# Designing an antibody Fv against a Mycobacteriales DNA-binding protein

The target is a DNA-binding protein from Mycobacteriales: MDIRQDLLAAGPTVPLWPTAGNAVGASRSTTYALAQRGEFPAKVLRLGSSYRVVTADLLALLRIENTAA

The starting Fv, with heavy and light chains each numbered sequentially: VH: EVQLQQSGAELVRAGSSVKMSCKASGYEFTVYPMNWVKQRPGQGLEWIGYIVPALGIIKYNEKFKGKTTLTVDKSSSTAYMQLRSLTSEDSAVYFCARDEYRFGSYKFAYWGQGTTLTVSS VL: DIQMTQTTSSLSASLGDRVTISCRASQDISKKLNWYQQKPDGTVSLLIYYASNLQSGVPSRFSGSGSGTDYSLTISNLEQEDIATYFCQQTYRLPATFGGGTKLEIK

Predicted structure:
Amino acid sequence: MDIRQDLLAAGPTVPLWPTAGNAVGASRSTTYALAQRGEFPAKVLRLGSSYRVVTADLLALLRIENTAA
Amino acid sequence: EVQLQQSGAELVRAGSSVKMSCKASGYEFTVYPMNWVKQRPGQGLEWIGYIVPALGIIKYNEKFKGKTTLTVDKSSSTAYMQLRSLTSEDSAVYFCARDEYRFGSYKFAYWGQGTTLTVSS
Amino acid sequence: DIQMTQTTSSLSASLGDRVTISCRASQDISKKLNWYQQKPDGTVSLLIYYASNLQSGVPSRFSGSGSGTDYSLTISNLEQEDIATYFCQQTYRLPATFGGGTKLEIK
Repeated sequence: MDIRQDLLAAGPTVPLWPTAGNAVGASRSTTYALAQRGEFPAKVLRLGSSYRVVTADLLALLRIENTAA
Repeated sequence: EVQLQQSGAELVRAGSSVKMSCKASGYEFTVYPMNWVKQRPGQGLEWIGYIVPALGIIKYNEKFKGKTTLTVDKSSSTAYMQLRSLTSEDSAVYFCARDEYRFGSYKFAYWGQGTTLTVSS
Repeated sequence: DIQMTQTTSSLSASLGDRVTISCRASQDISKKLNWYQQKPDGTVSLLIYYASNLQSGVPSRFSGSGSGTDYSLTISNLEQEDIATYFCQQTYRLPATFGGGTKLEIK
């Protein structure tokens, strides 16, 4: 499983769990706790009963294919 | 409370290597990249590189490739920087700084206290 | 590499003054510029990010402005604790680069 390739191929958002949580190396419980506290390091969207994370923010955070300083 | 605690001052001989540490607490260590910055006495700041603990992504400033190795130990929430083949030019204070991304831009929001390295001949 | 220039290396001012510190980039950096404070004991902290956003916990007397290649940090109502060296940093393109610093002293 290549997290980098999965994120590069993803649409504009990914699920908070398992996708965004695994990408940042957090457990399921830690991932949801961070999102619920507004502390997840990439932008989180609440869509109905689920959390989504903006893919572009996650790529930037993780420095995937990144030329910015 | 986010804290980055760096290892103590080092006095080492020219030609040797040194490995310094940056222990993180108060946040999920794997979630944020860690940067390293050099400051020579009376000089400005130079960016050395960063490491992304979650994915093992490392980027070096070309000036420091071959001089520097960045690693992490996820189990102890500690980032390491090794400098090899030390010369007097390596005498400096070295900082770790936690990366953050917000509003399309990066910032070093939290800094360690610095580790002073003195290289003797 | 993008060169960051702070032409004023040292600056003296009185308590209560308004002080402006300048930073120039060698190319347009699209407001991707941060300001850091280094206290005399060596402690570094972030003041401003993305040219004008105040970092949490930083007093409102600090402000940033600029665009393109020209940026500035303003400290209003100068206080004793503001004695420090101030560095700009561009975040537009690797490698990250810093200005040479501006040392602020109180008369």

Every structure and binding effect described here is predicted by computation, and none has been measured.

Trial 1. Heavy L55F + light T91W is predicted to destabilize the complex severely. In the starting design, heavy L55 in CDR-H2 rests against a hydrophobic group of target residues, I3, L62 and I64. Light T91 in CDR-L3 makes a backbone hydrogen bond with target A69. The variant has no reliable bound structure. Either aromatic ring may be too bulky for its site, but we cannot separate the two changes. The starting design remains the current lead.

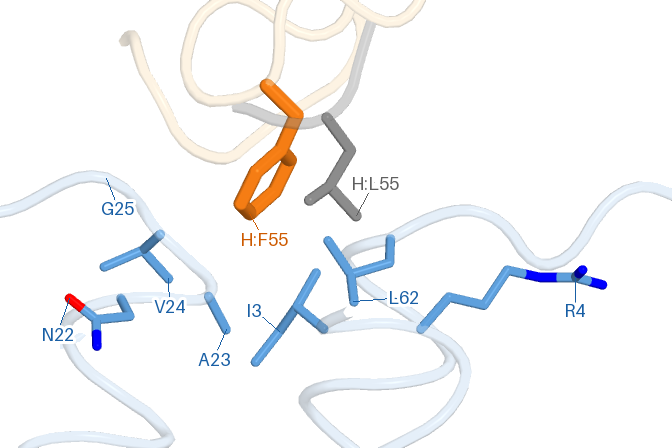
Heavy L55F near target I3, L62 and I64's neighbourhood, with the old side chain in gray, the new one in orange and target residues in blue. Throughout, dashed lines are the polar contacts of just the one model drawn; a bond that most other predictions lack is treated as absent in the text.

Trial 2. With heavy Y32V + heavy Y50H + light L94Y, the prediction is again very harmful. Heavy Y32 normally lies against target P41, and heavy Y50 against target R63. Light L94 follows the target's tail, T67 to A69, and bonds to T67 backbone to backbone. Tyrosine rings make good surfaces for proline and arginine, so losing them could be costly. No clear binding mode emerges to check that idea, and we keep none of the changes.

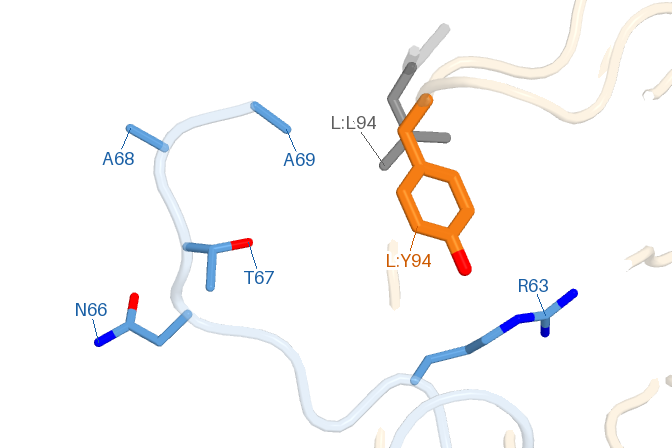
Light L94Y with target R63 and N66 through A69.

Trial 3. Heavy T30V + light Q90L is predicted to be strongly destabilizing. Heavy T30 in CDR-H1 hydrogen-bonds to the backbone of target V24 and G25, where a helix gives way to a loop. Valine has threonine's shape but lacks its hydroxyl, which makes it a plausible culprit. Light Q90 only grazes target A69, although it could matter for the shape of its own loop. The variant's placement is uncertain, and the current lead stands.

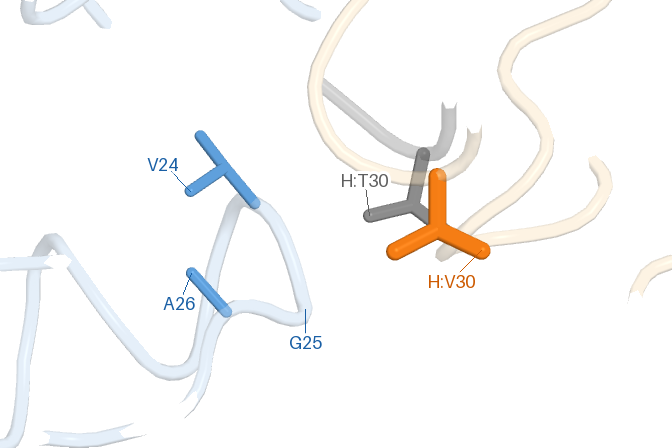
Heavy T30V beside target V24, G25 and A26.

Trial 4. Heavy Y106N, on its own, is predicted to do great harm. This CDR-H3 tyrosine hydrogen-bonds to the backbone of target A60 and to N66, and lies against A60, R63, A68 and A69. With asparagine, the complex cannot be modelled reliably. Asparagine can form hydrogen bonds too, so what is missing is probably the reach and broad face of the ring. The tyrosine stays.

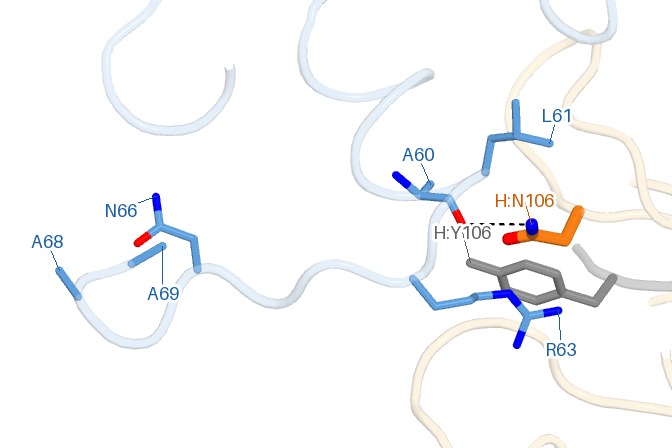
Heavy Y106N among target A60, R63, N66, A68 and A69.

Trial 5. Heavy Y32N + heavy P33I + heavy V52T is predicted to destabilize the complex by a wide margin. Heavy Y32 covers target P41, heavy P33 brushes target L61 and R63, and heavy V52 sits against target L62 and R63. The changes bring polar groups to largely nonpolar contacts and remove a proline that may stiffen CDR-H1. Without a dependable structure we cannot apportion the damage, and all three are dropped.

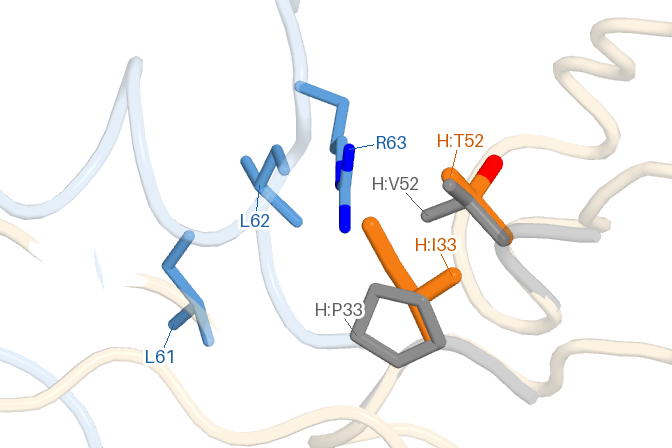
Heavy P33I + heavy V52T with target L61, L62 and R63.

Trial 6. Light L94Y, now taken alone, is predicted to be very harmful. The leucine's contacts with target T67, A68 and A69 give way to no settled arrangement at all. In the starting design, then, this change is enough to cause a large loss, so trial 2 says little about its heavy-chain changes. The current lead keeps its leucine.

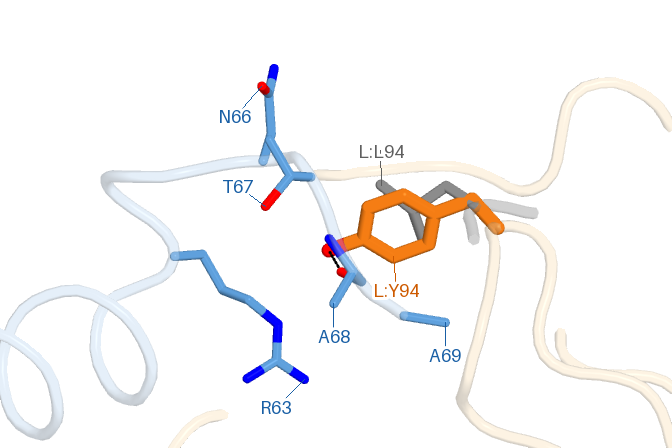
Light L94Y alongside target R63, T67, A68 and A69.

Trial 7. For heavy Y101F + light R93M + light P95S, the prediction is a much less stable complex. Heavy Y101 in CDR-H3 leans on target D57 and A60, while light R93 and P95 only skim the target's tail. The variant gives up a hydroxyl near an acidic residue, a positive charge and a loop-constraining proline. Any of these might matter, and there is no trustworthy bound model to decide among them. Nothing carries forward.

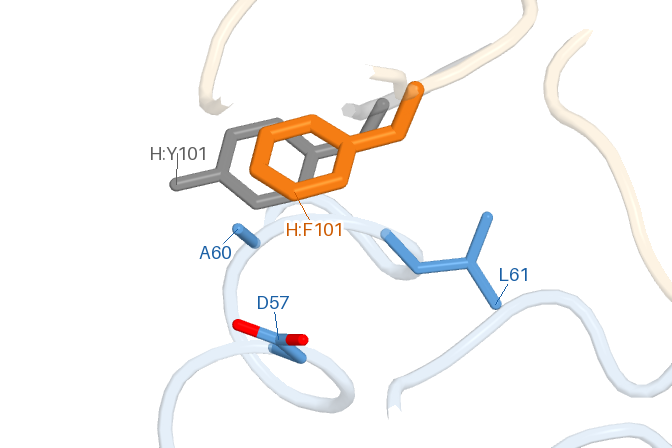
Heavy Y101F next to target D57, A60 and L61.

Trial 8. Heavy V31I + heavy I57T + light L94Y is predicted to be harmless, with no clear gain either. Heavy I31 keeps the valine's contacts with target V24 and P41, while heavy T57 loses touch with target R4. Light Y94 lies along the tail and hydrogen-bonds to target R63 and the backbone of A68. Elsewhere, heavy Y32 gains target L61 and heavy L55 loses target L62. So tyrosine can fit at light 94, and its effect seems to depend on the accompanying changes, for reasons the contacts do not show. The current lead is unchanged.

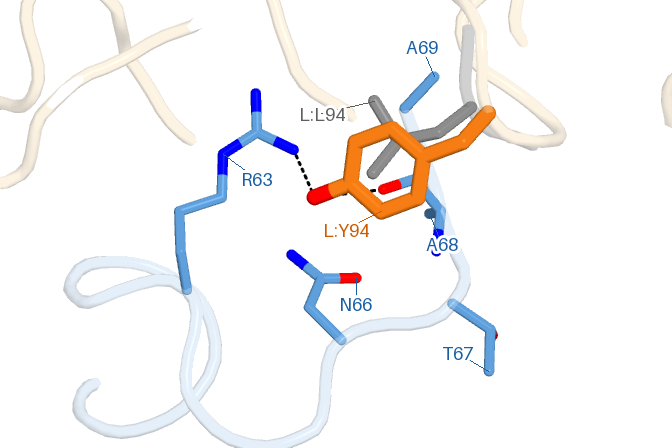
Light L94Y shown with target R63 and the stretch from N66 to A69.

Trial 9. Heavy V31I + heavy A54S + heavy I57D is predicted to stabilize the complex. Heavy I31 again contacts target V24 and P41. Heavy S54 keeps the alanine's contact with target V24 and adds a hydrogen bond to the backbone of A23. Heavy D57 forms a salt bridge with target R4, which the isoleucine merely rested against. These polar pairings are the likeliest source of the gain, though neither is tested alone. The gain comes even though heavy Y106 lets go of target N66, A68 and A69. This variant becomes the current lead.

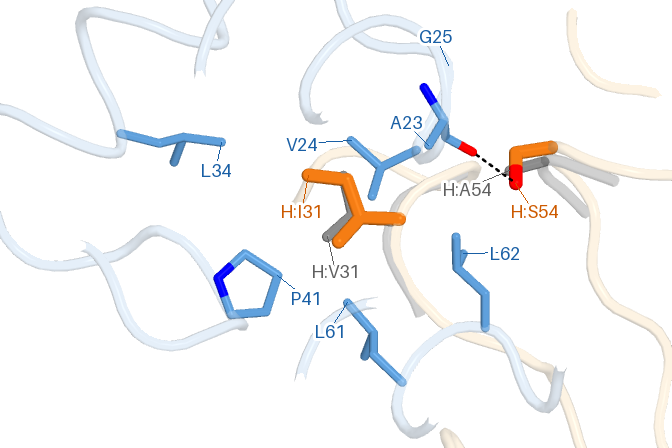
Heavy V31I + heavy A54S with target A23, V24, G25 and P41.

Trial 10. Heavy L55A + heavy Y106G + light L94V is predicted to be highly destabilizing. In the current lead, heavy L55 contacts target I3, R4 and I64, and its backbone hydrogen-bonds to R4. Heavy Y106 still holds target A60 and R63, whereas light L94 now only brushes R63. The variant finds no convincing position on the target. Stripping side-chain bulk from the two heavy positions is the likely cause, in keeping with trial 4, and we discard the set.

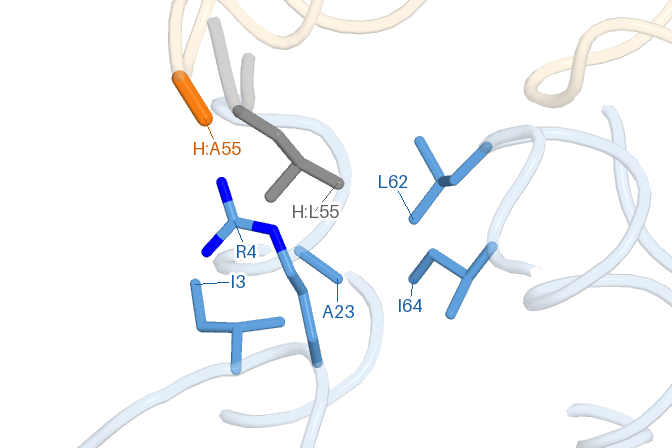
Heavy L55A, laid onto the earlier design's pose, with target I3, R4, L62 and I64.

Trial 11. Heavy A109G + light K31S is predicted to be helpful. Neither position, in CDR-H3 and CDR-L1 respectively, makes lasting contact with the target before or after. Elsewhere, heavy I31 gains target L34, heavy P33 gains target L61, and heavy L55 loses target I3. The Fv may be settling a little differently, but the contacts do not say which change is responsible. Both enter the current lead.

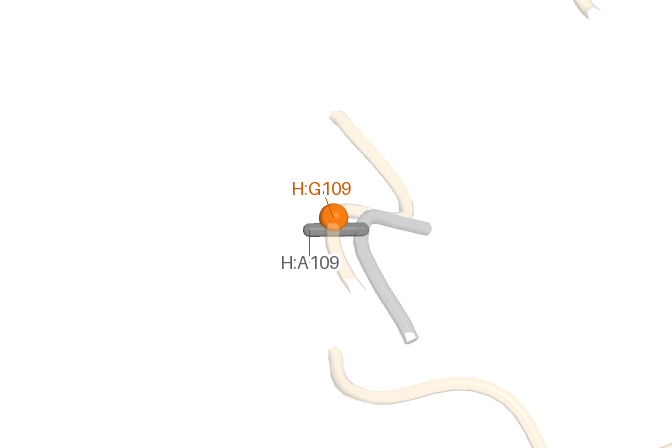
Heavy A109G, with no target residue close enough to be drawn.

Trial 12. Heavy P53I is predicted to stabilize the complex further. Neither the proline nor the isoleucine engages the target, so contacts offer no explanation. The position lies between heavy V52 and S54, and replacing proline might let CDR-H2 present those neighbours more comfortably. The isoleucine joins the current lead.

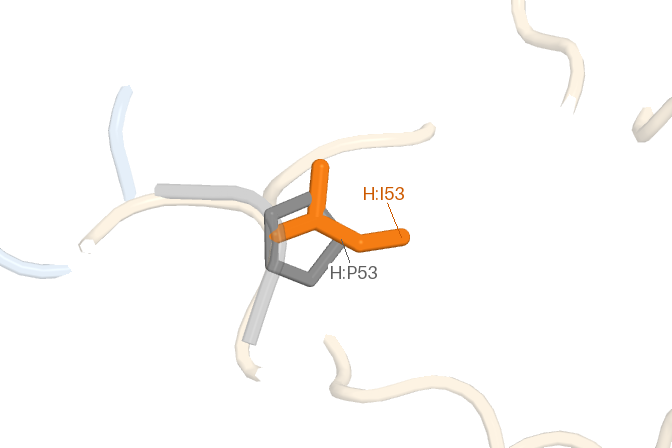
Heavy P53I, with no target residue near enough to appear.

Trial 13. A large loss of stability is predicted for heavy T30V + heavy Y50K + heavy L55G. Heavy T30 bonds to the backbone of target V24 and G25, heavy Y50 lies against target R63, and heavy L55 contacts target R4, L62 and I64. The changes remove a hydroxyl, put a positive charge near an arginine and delete a hydrophobic side chain. Each is a reasonable suspect, and no reliable complex is available to single one out. We stay with the current lead.

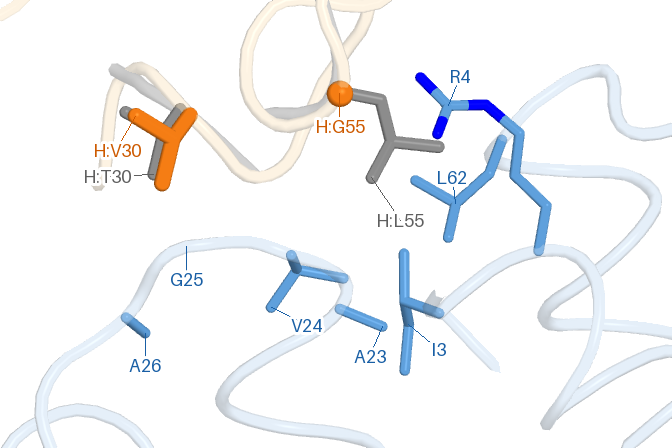
Heavy L55G + heavy T30V, laid onto the earlier design's pose, with target R4, V24, G25 and L62.

Trial 14. Heavy S54T is predicted to be harmful. Threonine preserves the hydrogen bond to the backbone of target A23 and the contact with V24, and it also presses against A23. Meanwhile, heavy I31 loses target L34. The extra methyl group may nudge the Fv out of its preferred position, so the serine stays.

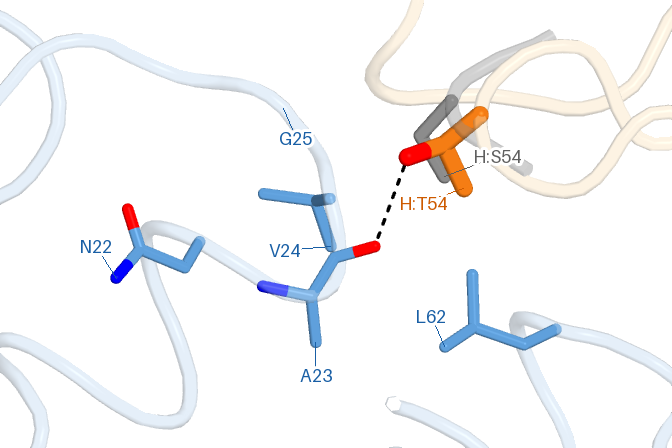
Heavy S54T beside target A23, V24 and G25.

Trial 15. Heavy I31V, a return to the starting residue, is predicted to leave stability about the same. Valine still contacts target V24 and P41 but no longer reaches L34. That contact therefore seems dispensable, and its loss is unlikely to explain trial 14 by itself. The current lead retains isoleucine.

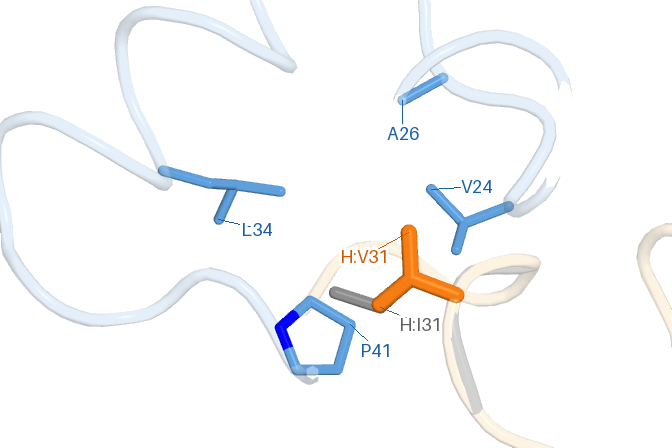
Heavy I31V with target V24, L34 and P41.

Trial 16. Heavy Y50F + heavy S54Q is predicted to destabilize the complex. Heavy F50 lies against target R63 as the tyrosine does. Heavy Q54 spreads over target I3, A23, V24 and L62 and hydrogen-bonds to the backbone of N22 and A23. Heavy E28 and I31 gain target A26, and E28 adds a hydrogen bond to target T30. However, heavy L55 loses its backbone bond to target R4 and its contact with L62, and heavy I31 loses target L34. The longer glutamine may displace its neighbour, although the missing hydroxyl at heavy 50 could also contribute. Neither change is kept.

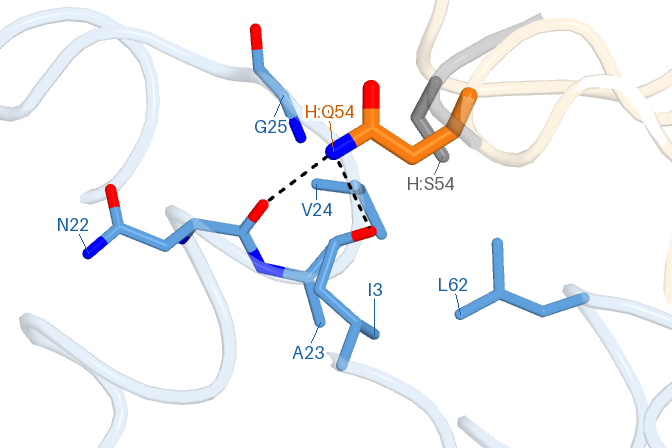
Heavy S54Q among target I3, N22, A23, V24 and L62.

The best design is the one from trial 12, carrying heavy V31I + P53I + A54S + I57D + A109G and light K31S. Its interface is modelled with confidence, and it is predicted to bind far better than the starting design.

Its sequence is: VH: EVQLQQSGAELVRAGSSVKMSCKASGYEFTIYPMNWVKQRPGQGLEWIGYIVISLGDIKYNEKFKGKTTLTVDKSSSTAYMQLRSLTSEDSAVYFCARDEYRFGSYKFGYWGQGTTLTVSS VL: DIQMTQTTSSLSASLGDRVTISCRASQDISSKLNWYQQKPDGTVSLLIYYASNLQSGVPSRFSGSGSGTDYSLTISNLEQEDIATYFCQQTYRLPATFGGGTKLEIK

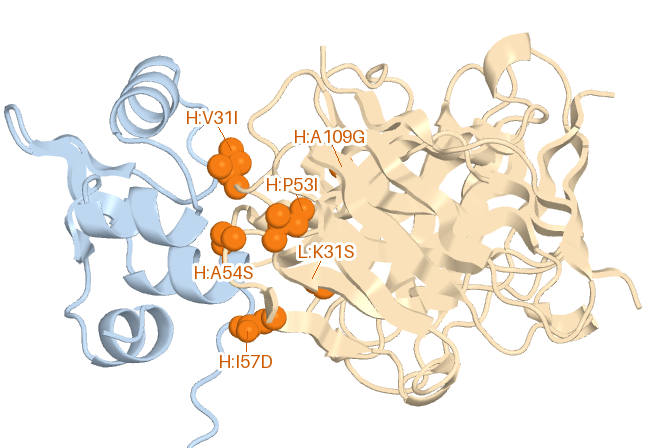
The whole final complex, with the target in pale blue, the binder in pale orange and side chains that differ from the start as orange spheres.

What does this target want from a binder? The predictions favor an interface carried by the heavy chain. Acidic side chains at heavy 57 and 99 pair with target R4 and R63. Small hydroxyl-bearing residues, heavy T30 and S54, bond to the target backbone from A23 to G25. Aliphatic side chains suit the hydrophobic surface: valine or isoleucine at heavy 31 against target V24 and P41, and heavy V52 and L55 around target L62 and I64. Heavy Y106 against target A60 and R63 is the best-supported aromatic contact. The tyrosines at heavy 32, 50 and 101 also line the interface, though none is changed alone.

The predictions also favor isoleucine over proline at heavy 53, and heavy G109 together with light S31, all without direct target contact. They argue against shrinking heavy Y106 or going larger than serine at heavy 54, and they make light L94Y a risk that depends on context. Less certainly, since these changes only come in combinations, they discourage replacing heavy L55 or removing the hydroxyl of heavy T30.